# Nanobody mutations against a bacterial HNH endonuclease

The target, a bacterial HNH endonuclease or a domain of one: MKPFDCDICKQKIQIQDAIVRWHFEKEKKIIDNLQIVHNKLPCNAKGEGEYFNRQLPLNFIYKNMPEFIYYLNRFNLSKKMIKDFVHRIEKDRSYIRRYNVNKKIVKKMIILMEGLE

The starting nanobody, numbered sequentially: QVQLQESGGGLVQAGGSLRLSCAASGGTSFGYEMAWFRQAPGKAREFAAGIRSYDGRTDYEDSVKGRFTISRDNAKNTMYLQMNSLKPEDTAVYYCAALDGFTSPPDPGAKDYDYWGKGTQVTVSS

A model of the two together, with the target as the first chain:
Amino acid sequence: MKPFDCDICKQKIQIQDAIVRWHFEKEKKIIDNLQIVHNKLPCNAKGEGEYFNRQLPLNFIYKNMPEFIYYLNRFNLSKKMIKDFVHRIEKDRSYIRRYNVNKKIVKKMIILMEGLE
Amino acid sequence: QVQLQESGGGLVQAGGSLRLSCAASGGTSFGYEMAWFRQAPGKAREFAAGIRSYDGRTDYEDSVKGRFTISRDNAKNTMYLQMNSLKPEDTAVYYCAALDGFTSPPDPGAKDYDYWGKGTQVTVSS
Repeated sequence: MKPFDCDICKQKIQIQDAIVRWHFEKEKKIIDNLQIVHNKLPCNAKGEGEYFNRQLPLNFIYKNMPEFIYYLNRFNLSKKMIKDFVHRIEKDRSYIRRYNVNKKIVKKMIILMEGLE
Repeated sequence: QVQLQESGGGLVQAGGSLRLSCAASGGTSFGYEMAWFRQAPGKAREFAAGIRSYDGRTDYEDSVKGRFTISRDNAKNTMYLQMNSLKPEDTAVYYCAALDGFTSPPDPGAKDYDYWGKGTQVTVSS
């Protein structure tokens, strides 16, 4: 797994050290921002960061990528942001072949990703 | 929309046991947090027990620790609260709650959870 940049400190992160966090807008039931950051201070600092009110370990998301992409799309994160997120952590579509997931979910993810051209 | 339905409440003598269930429907996201809250008459709703779906970690309010056990059956999409050694002080309406992902910071006030059940009454007699 290749390292990627923390959205806070701009330094490279290993997958096991990262969380993905996002803003869930409760009134509208939408997601409008998503970040990858170190799962340690100061990058994951609490307090004034209530805007990013949801998080999951990147390692867990990576093992369950089709479900996470479906979740992001269900709550209207923009197609561009979904595509950018996927391309940050996976340069090709090998994640589709790695996951033993419902073929219906994988097919929906393929259609979504192909539509992001 | 997630919908939550509690069951298993009732009247029980002090020292007895009850098992609450919370069935979830409506297509929840993976990796969410579920919890039981309780509200005694004239008091604020308080956290009782919680469980994270992605690693199974549990948390308990001090007053129930060692007596209550939270668990989840992913195949049935159902959360359980096993309540043993019940005391009259455990008398309350018990609510099931859920949210997608994990809150940060973890201040689980009642308004932080997105989905709530209607509650089930637990009454513990002397």

Nothing here has been measured: all structures and changes in binding are model predictions.

## G27→N, D100→H and D114→T

The calculation disfavors this candidate, which mutates G27 in CDR1 and D100 and D114 in CDR3. In the starting design, G27 grazes target R74, D100 lies against target Y71 with a backbone hydrogen bond to target R54, and D114 forms a salt bridge with that arginine. The candidate has no reliable pose. Removing the charge pair may hurt, but the mutations cannot be judged separately. The starting design remains the incumbent.

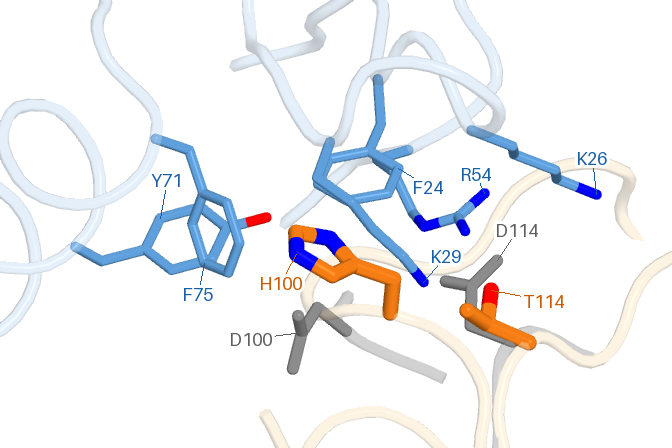
D100→H and D114→T overlaid on the starting pose near target R54 and Y71, with old side chains gray, new ones orange and target residues blue. Here and below, any dashes link polar atoms that lie close in one sampled model; a bond that most other predictions lack is treated as absent in the text.

## D114→S

On its own, D114→S is predicted to bind more weakly. Serine is short and neutral, so it cannot replace the salt bridge to target R54, and the model finds no convincing pose. The acid at 114 probably helps hold CDR3 against this basic patch.

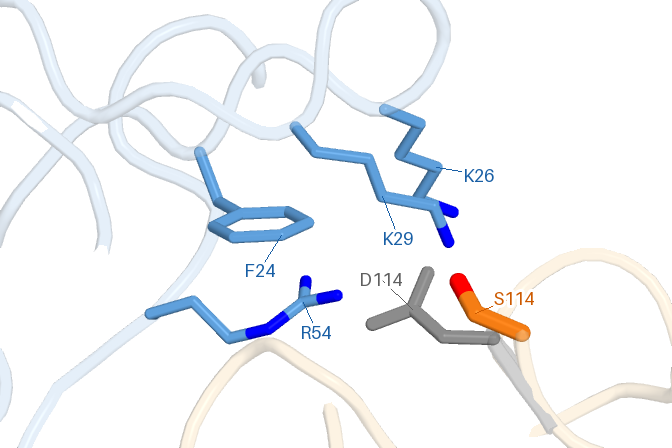
D114→S overlaid on the starting pose, with target F24, K26, K29 and R54.

## F30→E, Y54→I and D100→M

This combination is favored and becomes the incumbent. The pose shifts, and M100 packs against target W22, E67, F68 and Y71. A flexible, nonpolar side chain plausibly suits this aromatic surface better than aspartate, though the gain belongs to all three mutations together.

In CDR1, E30 trades phenylalanine's packing on target L56, F60, E67 and F68 for a salt bridge to target K63. In CDR2, I54 keeps tyrosine's contacts with target P57 and F60 but loses L56.

Elsewhere, binder Y32 gains a hydrogen bond to target E67, while D114 and Y115 reach target F75 and R74, respectively. Binder F102 stops packing on target Q55, and K111 loses its backbone bond to target K26.

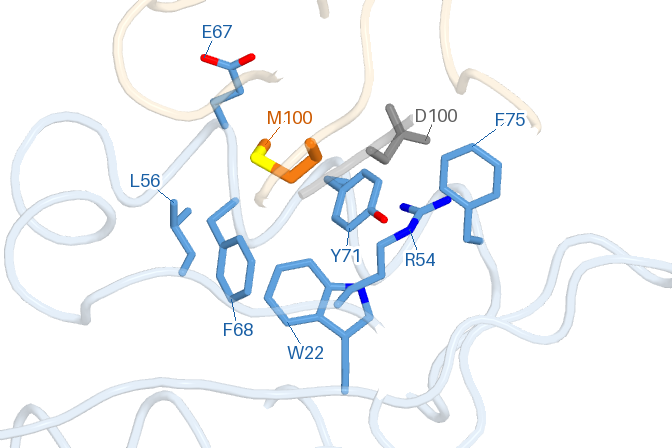
D100→M among target W22, L56, E67, F68 and Y71.

## Y32→G, G101→S and T103→Q

The candidate is predicted to bind much more weakly. Glycine removes the Y32 ring and its hydrogen bond to target E67. The CDR3 mutations enlarge residues that only brush the target, G101 near W22, Q55 and L56, and T103 near N53 and R54. With no dependable pose, lost contact and crowding are both possible explanations.

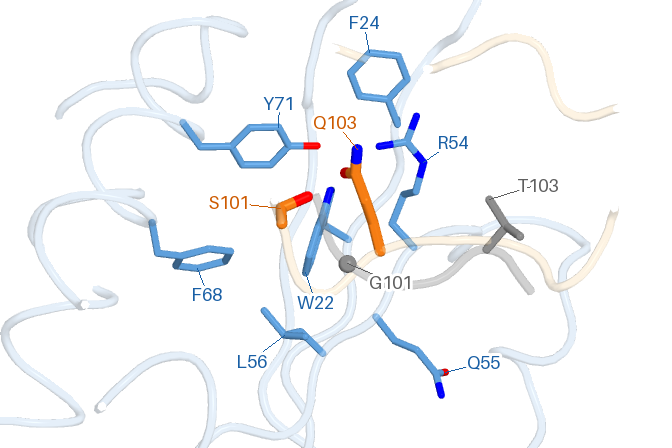
T103→Q and G101→S overlaid on the incumbent's pose, near target W22, R54, Q55 and L56.

## T28→N

The calculation favors this CDR1 mutation, and it is carried forward. Residue 28 keeps its backbone hydrogen bond to target E67, while its packing moves from target N64 to F60. The E30 salt bridge disappears, as do the contacts of binder I54 with target F60 and M100 with target F68. Asparagine may fit better along this helix, but the contacts do not clearly explain the gain.

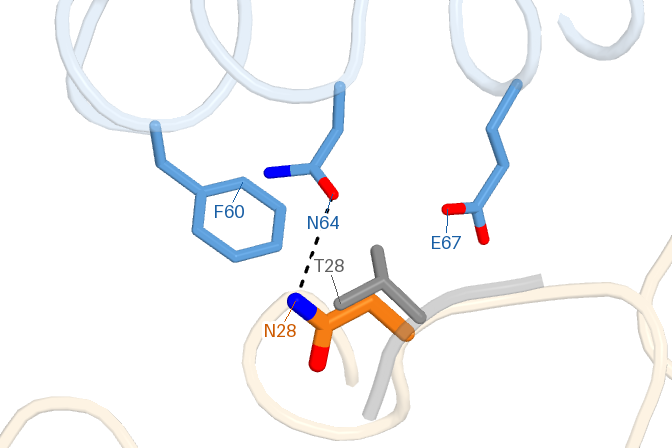
T28→N beside target F60, N64 and E67.

## L99→E, M100→W and T103→K

These CDR3 mutations are strongly disfavored, and no trustworthy pose emerges. In the incumbent, L99 rests on target R54 and M100 on target W22, L56, E67 and Y71. Glutamate could in principle pair with the arginine, but rigid tryptophan may not fit where methionine does. K103 also puts a positive charge near target R54.

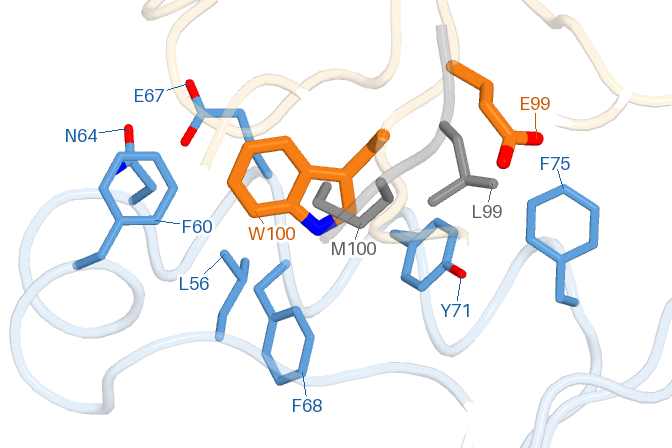
M100→W and L99→E with target L56, E67, F68 and Y71.

## G31→E and D112→N

Predicted binding falls sharply with this pair. G31 in CDR1 lies just against target L56 and F60, an unwelcoming place for a carboxylate. D112 in CDR3 packs against target K26 and forms a salt bridge that neutral asparagine cannot keep. Either could be responsible, since the candidate's placement is uncertain.

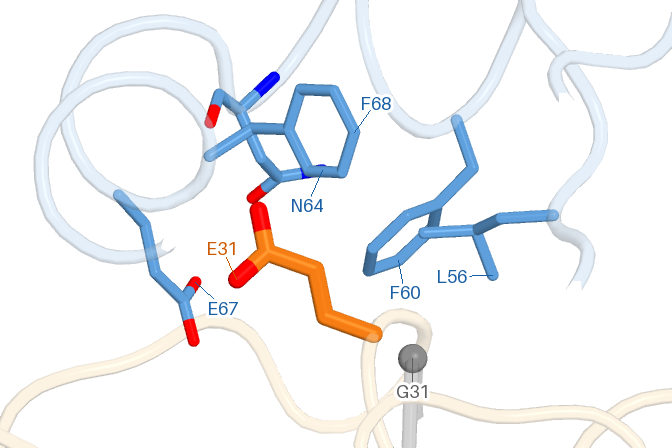
G31→E overlaid on the incumbent's pose, near target L56 and F60.

## M100→D and S104→R

The calculation strongly disfavors this candidate and cannot place it reliably. Restoring aspartate removes methionine's nonpolar contact surface. S104, in CDR3, hydrogen-bonds to target K46 and pairs backbone to backbone with target N53, so arginine there probably brings both bulk and repulsion from the lysine.

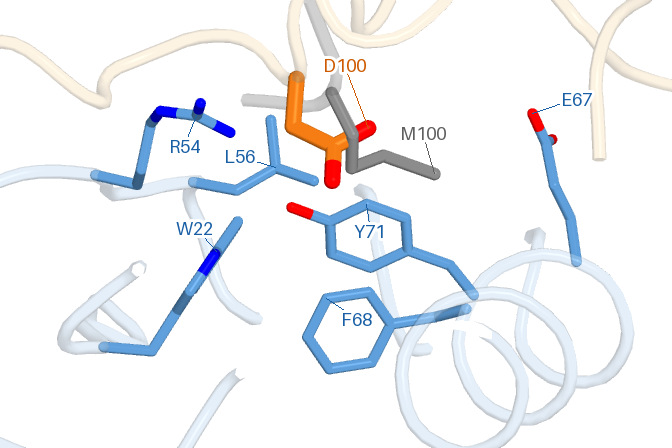
M100→D overlaid on the incumbent's pose, among target W22, L56, F68 and Y71.

## G31→R, Y32→N and S104→D

Much weaker binding is predicted here too. Aspartate at 104 might complement target K46, but it arrives with a large, charged residue beside target L56 and F60 and the loss of the tyrosine that bonds to target E67. Without a credible pose, this says little about D104 itself.

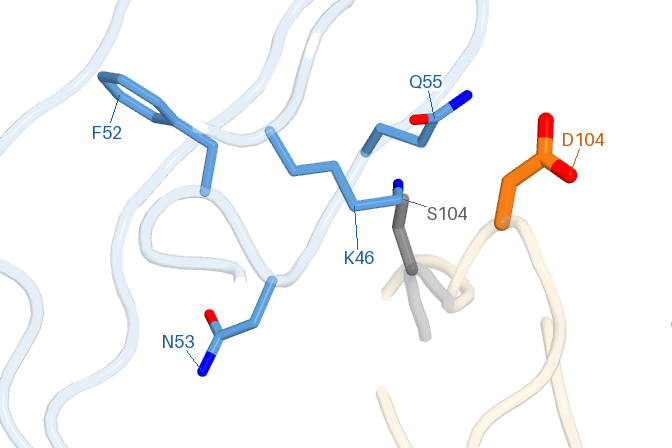
S104→D near target K46, N53 and Q55.

## Y32→S, L99→F and F102→W

This set is heavily disfavored. Serine is probably too short to reproduce the Y32 bond to target E67. The other mutations add bulk where L99 meets target R54 and where F102 touches target L56 and pairs with the Q55 backbone. The model settles on no pose, so crowding remains a guess.

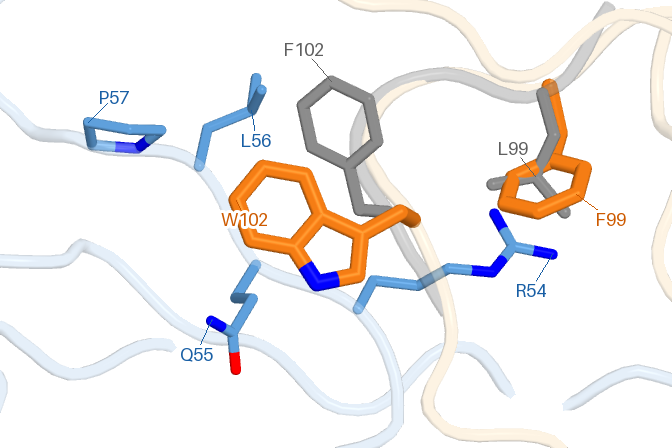
F102→W and L99→F beside target R54, Q55 and L56.

## G31→I, T103→Y and D112→W

The candidate is predicted to bind far more weakly, again without a secure pose. Isoleucine suits the chemistry of target L56 and F60, yet acidic, basic and nonpolar replacements for G31 have all appeared in disfavored combinations, hinting that space is limited. Tyrosine also enlarges 103 beside target N53 and R54, and tryptophan removes the salt bridge to target K26.

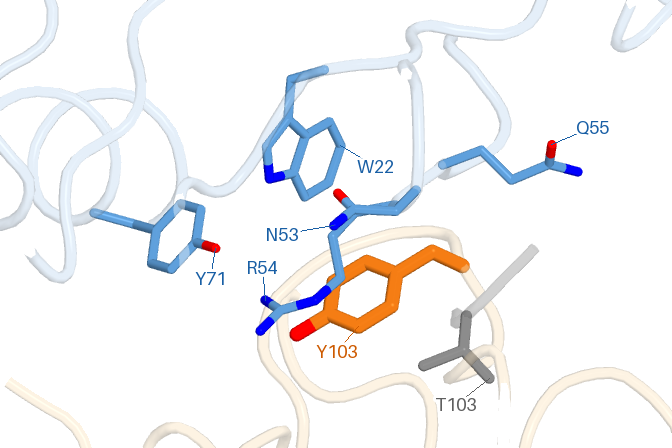
T103→Y overlaid on the incumbent's pose, near target N53, R54 and Q55.

## E33→Q, R57→I and F102→S

Tighter binding is predicted, and all three mutations join the incumbent. S102 gives up packing on target L56 but keeps the backbone pairing with target Q55 and adds another hydrogen bond to that backbone. A small hydroxyl side chain may suit this strand edge. Binder I54 also regains target F60. Binder positions 33 (CDR1) and 57 (CDR2) make no lasting target contact before or after, so any contribution is probably indirect.

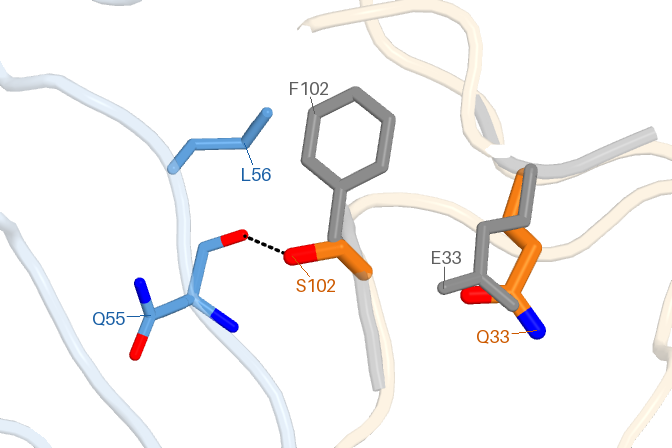
F102→S and E33→Q, with target Q55 and L56.

## S104→Y, D114→I and Y115→M

The calculation disfavors this CDR3 trio. Y104 replaces serine's hydrogen bond to target K46 with packing on K46 and Q55, and pairs with the target N53 backbone. I114 keeps target F24 and F75 and adds Y71, but loses the R54 salt bridge. M115 loses tyrosine's contact with target R74.

Binder D112 now pairs with target R54 and T103 packs on it, while L99 lets go. Hydrogen bonds from binder N28 to target N64 and from S102 to the target Q55 backbone also vanish. The added packing apparently does not make up for these losses.

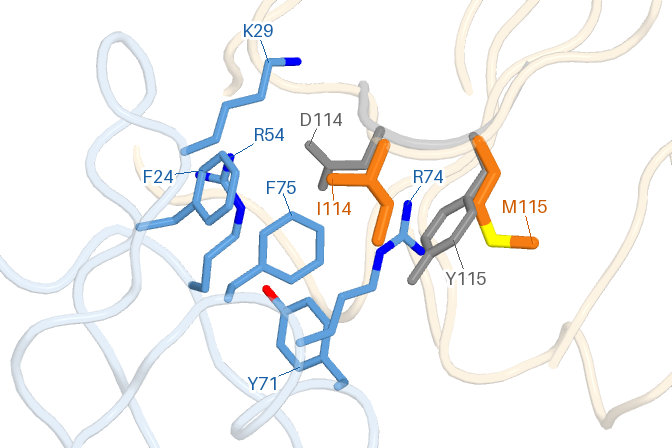
D114→I and Y115→M near target F24, R54, Y71, R74 and F75.

## P105→F and P108→R

This pair of CDR3 mutations is predicted to bind more tightly and is kept. P105 only skims target E50, and P108, F105 and R108 have no persistent target contact. Binder S104 gains a hydrogen bond to target E50, while S102 loses its extra bond to target Q55. Removing the prolines may let the loop settle differently, but direct contacts do not explain the gain.

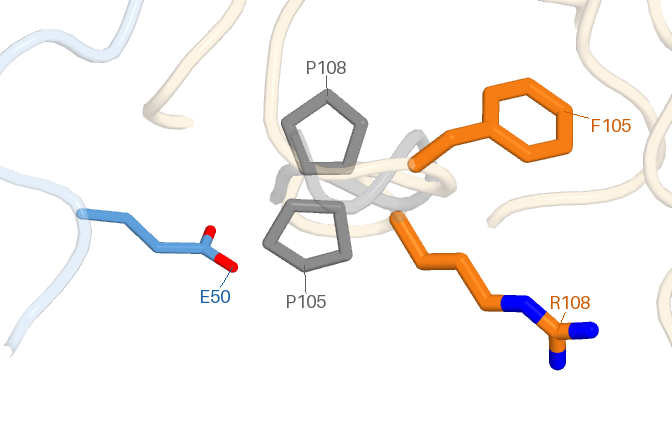
P105→F and P108→R, with target E50.

## E30→F, M100→D and S104→W

The calculation comes out strongly against this candidate, leaving the incumbent in place. Phenylalanine is a reasonable partner for target F60, which E30 touches. However, aspartate replaces the methionine packed on target W22, L56, E67, F68 and Y71, and tryptophan removes the hydroxyl bonded to target E50. No reliable pose remains to separate these effects.

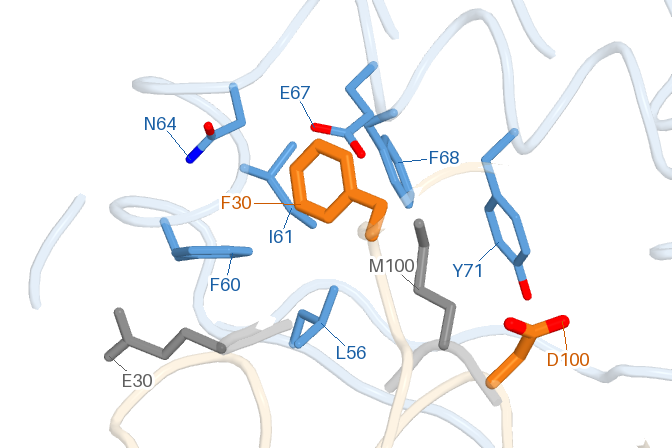
M100→D and E30→F near target L56, F60, F68 and Y71.

## What the predictions favor

The best design carries T28→N, F30→E, E33→Q, Y54→I, R57→I, D100→M, F102→S, P105→F and P108→R. It is strongly favored over the start, and the model is confident in its interface.

Final sequence: QVQLQESGGGLVQAGGSLRLSCAASGGNSEGYQMAWFRQAPGKAREFAAGIRSIDGITDYEDSVKGRFTISRDNAKNTMYLQMNSLKPEDTAVYYCAALMGSTSFPDRGAKDYDYWGKGTQVTVSS

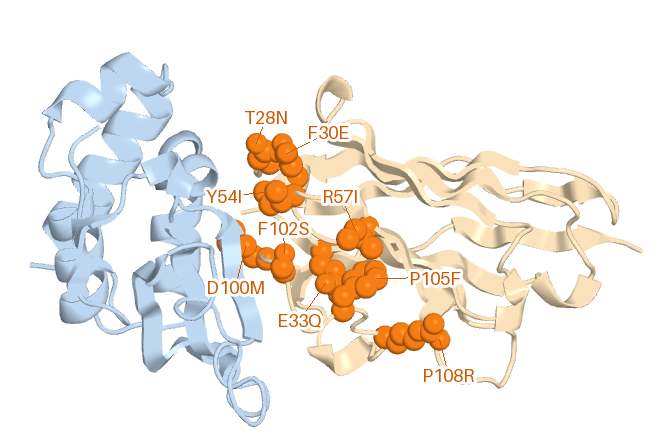
The final complex, with the target pale blue, the binder pale orange and mutated side chains as orange spheres.

The predictions favor nonpolar side chains on the target's hydrophobic face: flexible M100 against W22, L56, F68 and Y71, and I54 against L56, P57 and F60. Along the neighboring helix they favor hydrogen bonders, with binder N28 meeting target N64 and E67, and Y32 meeting E67. Small polar residues at binder 102–104 suit target Q55, N53 and E50, partly through backbone bonds.

The target's basic patch appears to want acids. In the final pose, binder D112 pairs with target K26 and D114 with target K29, while L99 packs on target R54.

Only N28 and the acid at 114 are supported by single mutations. The combinations more tentatively advise against enlarging G31 or T103, shrinking Y32, neutralizing D112, placing aspartate or a ring at 100, and adding bulk at 99 or 104.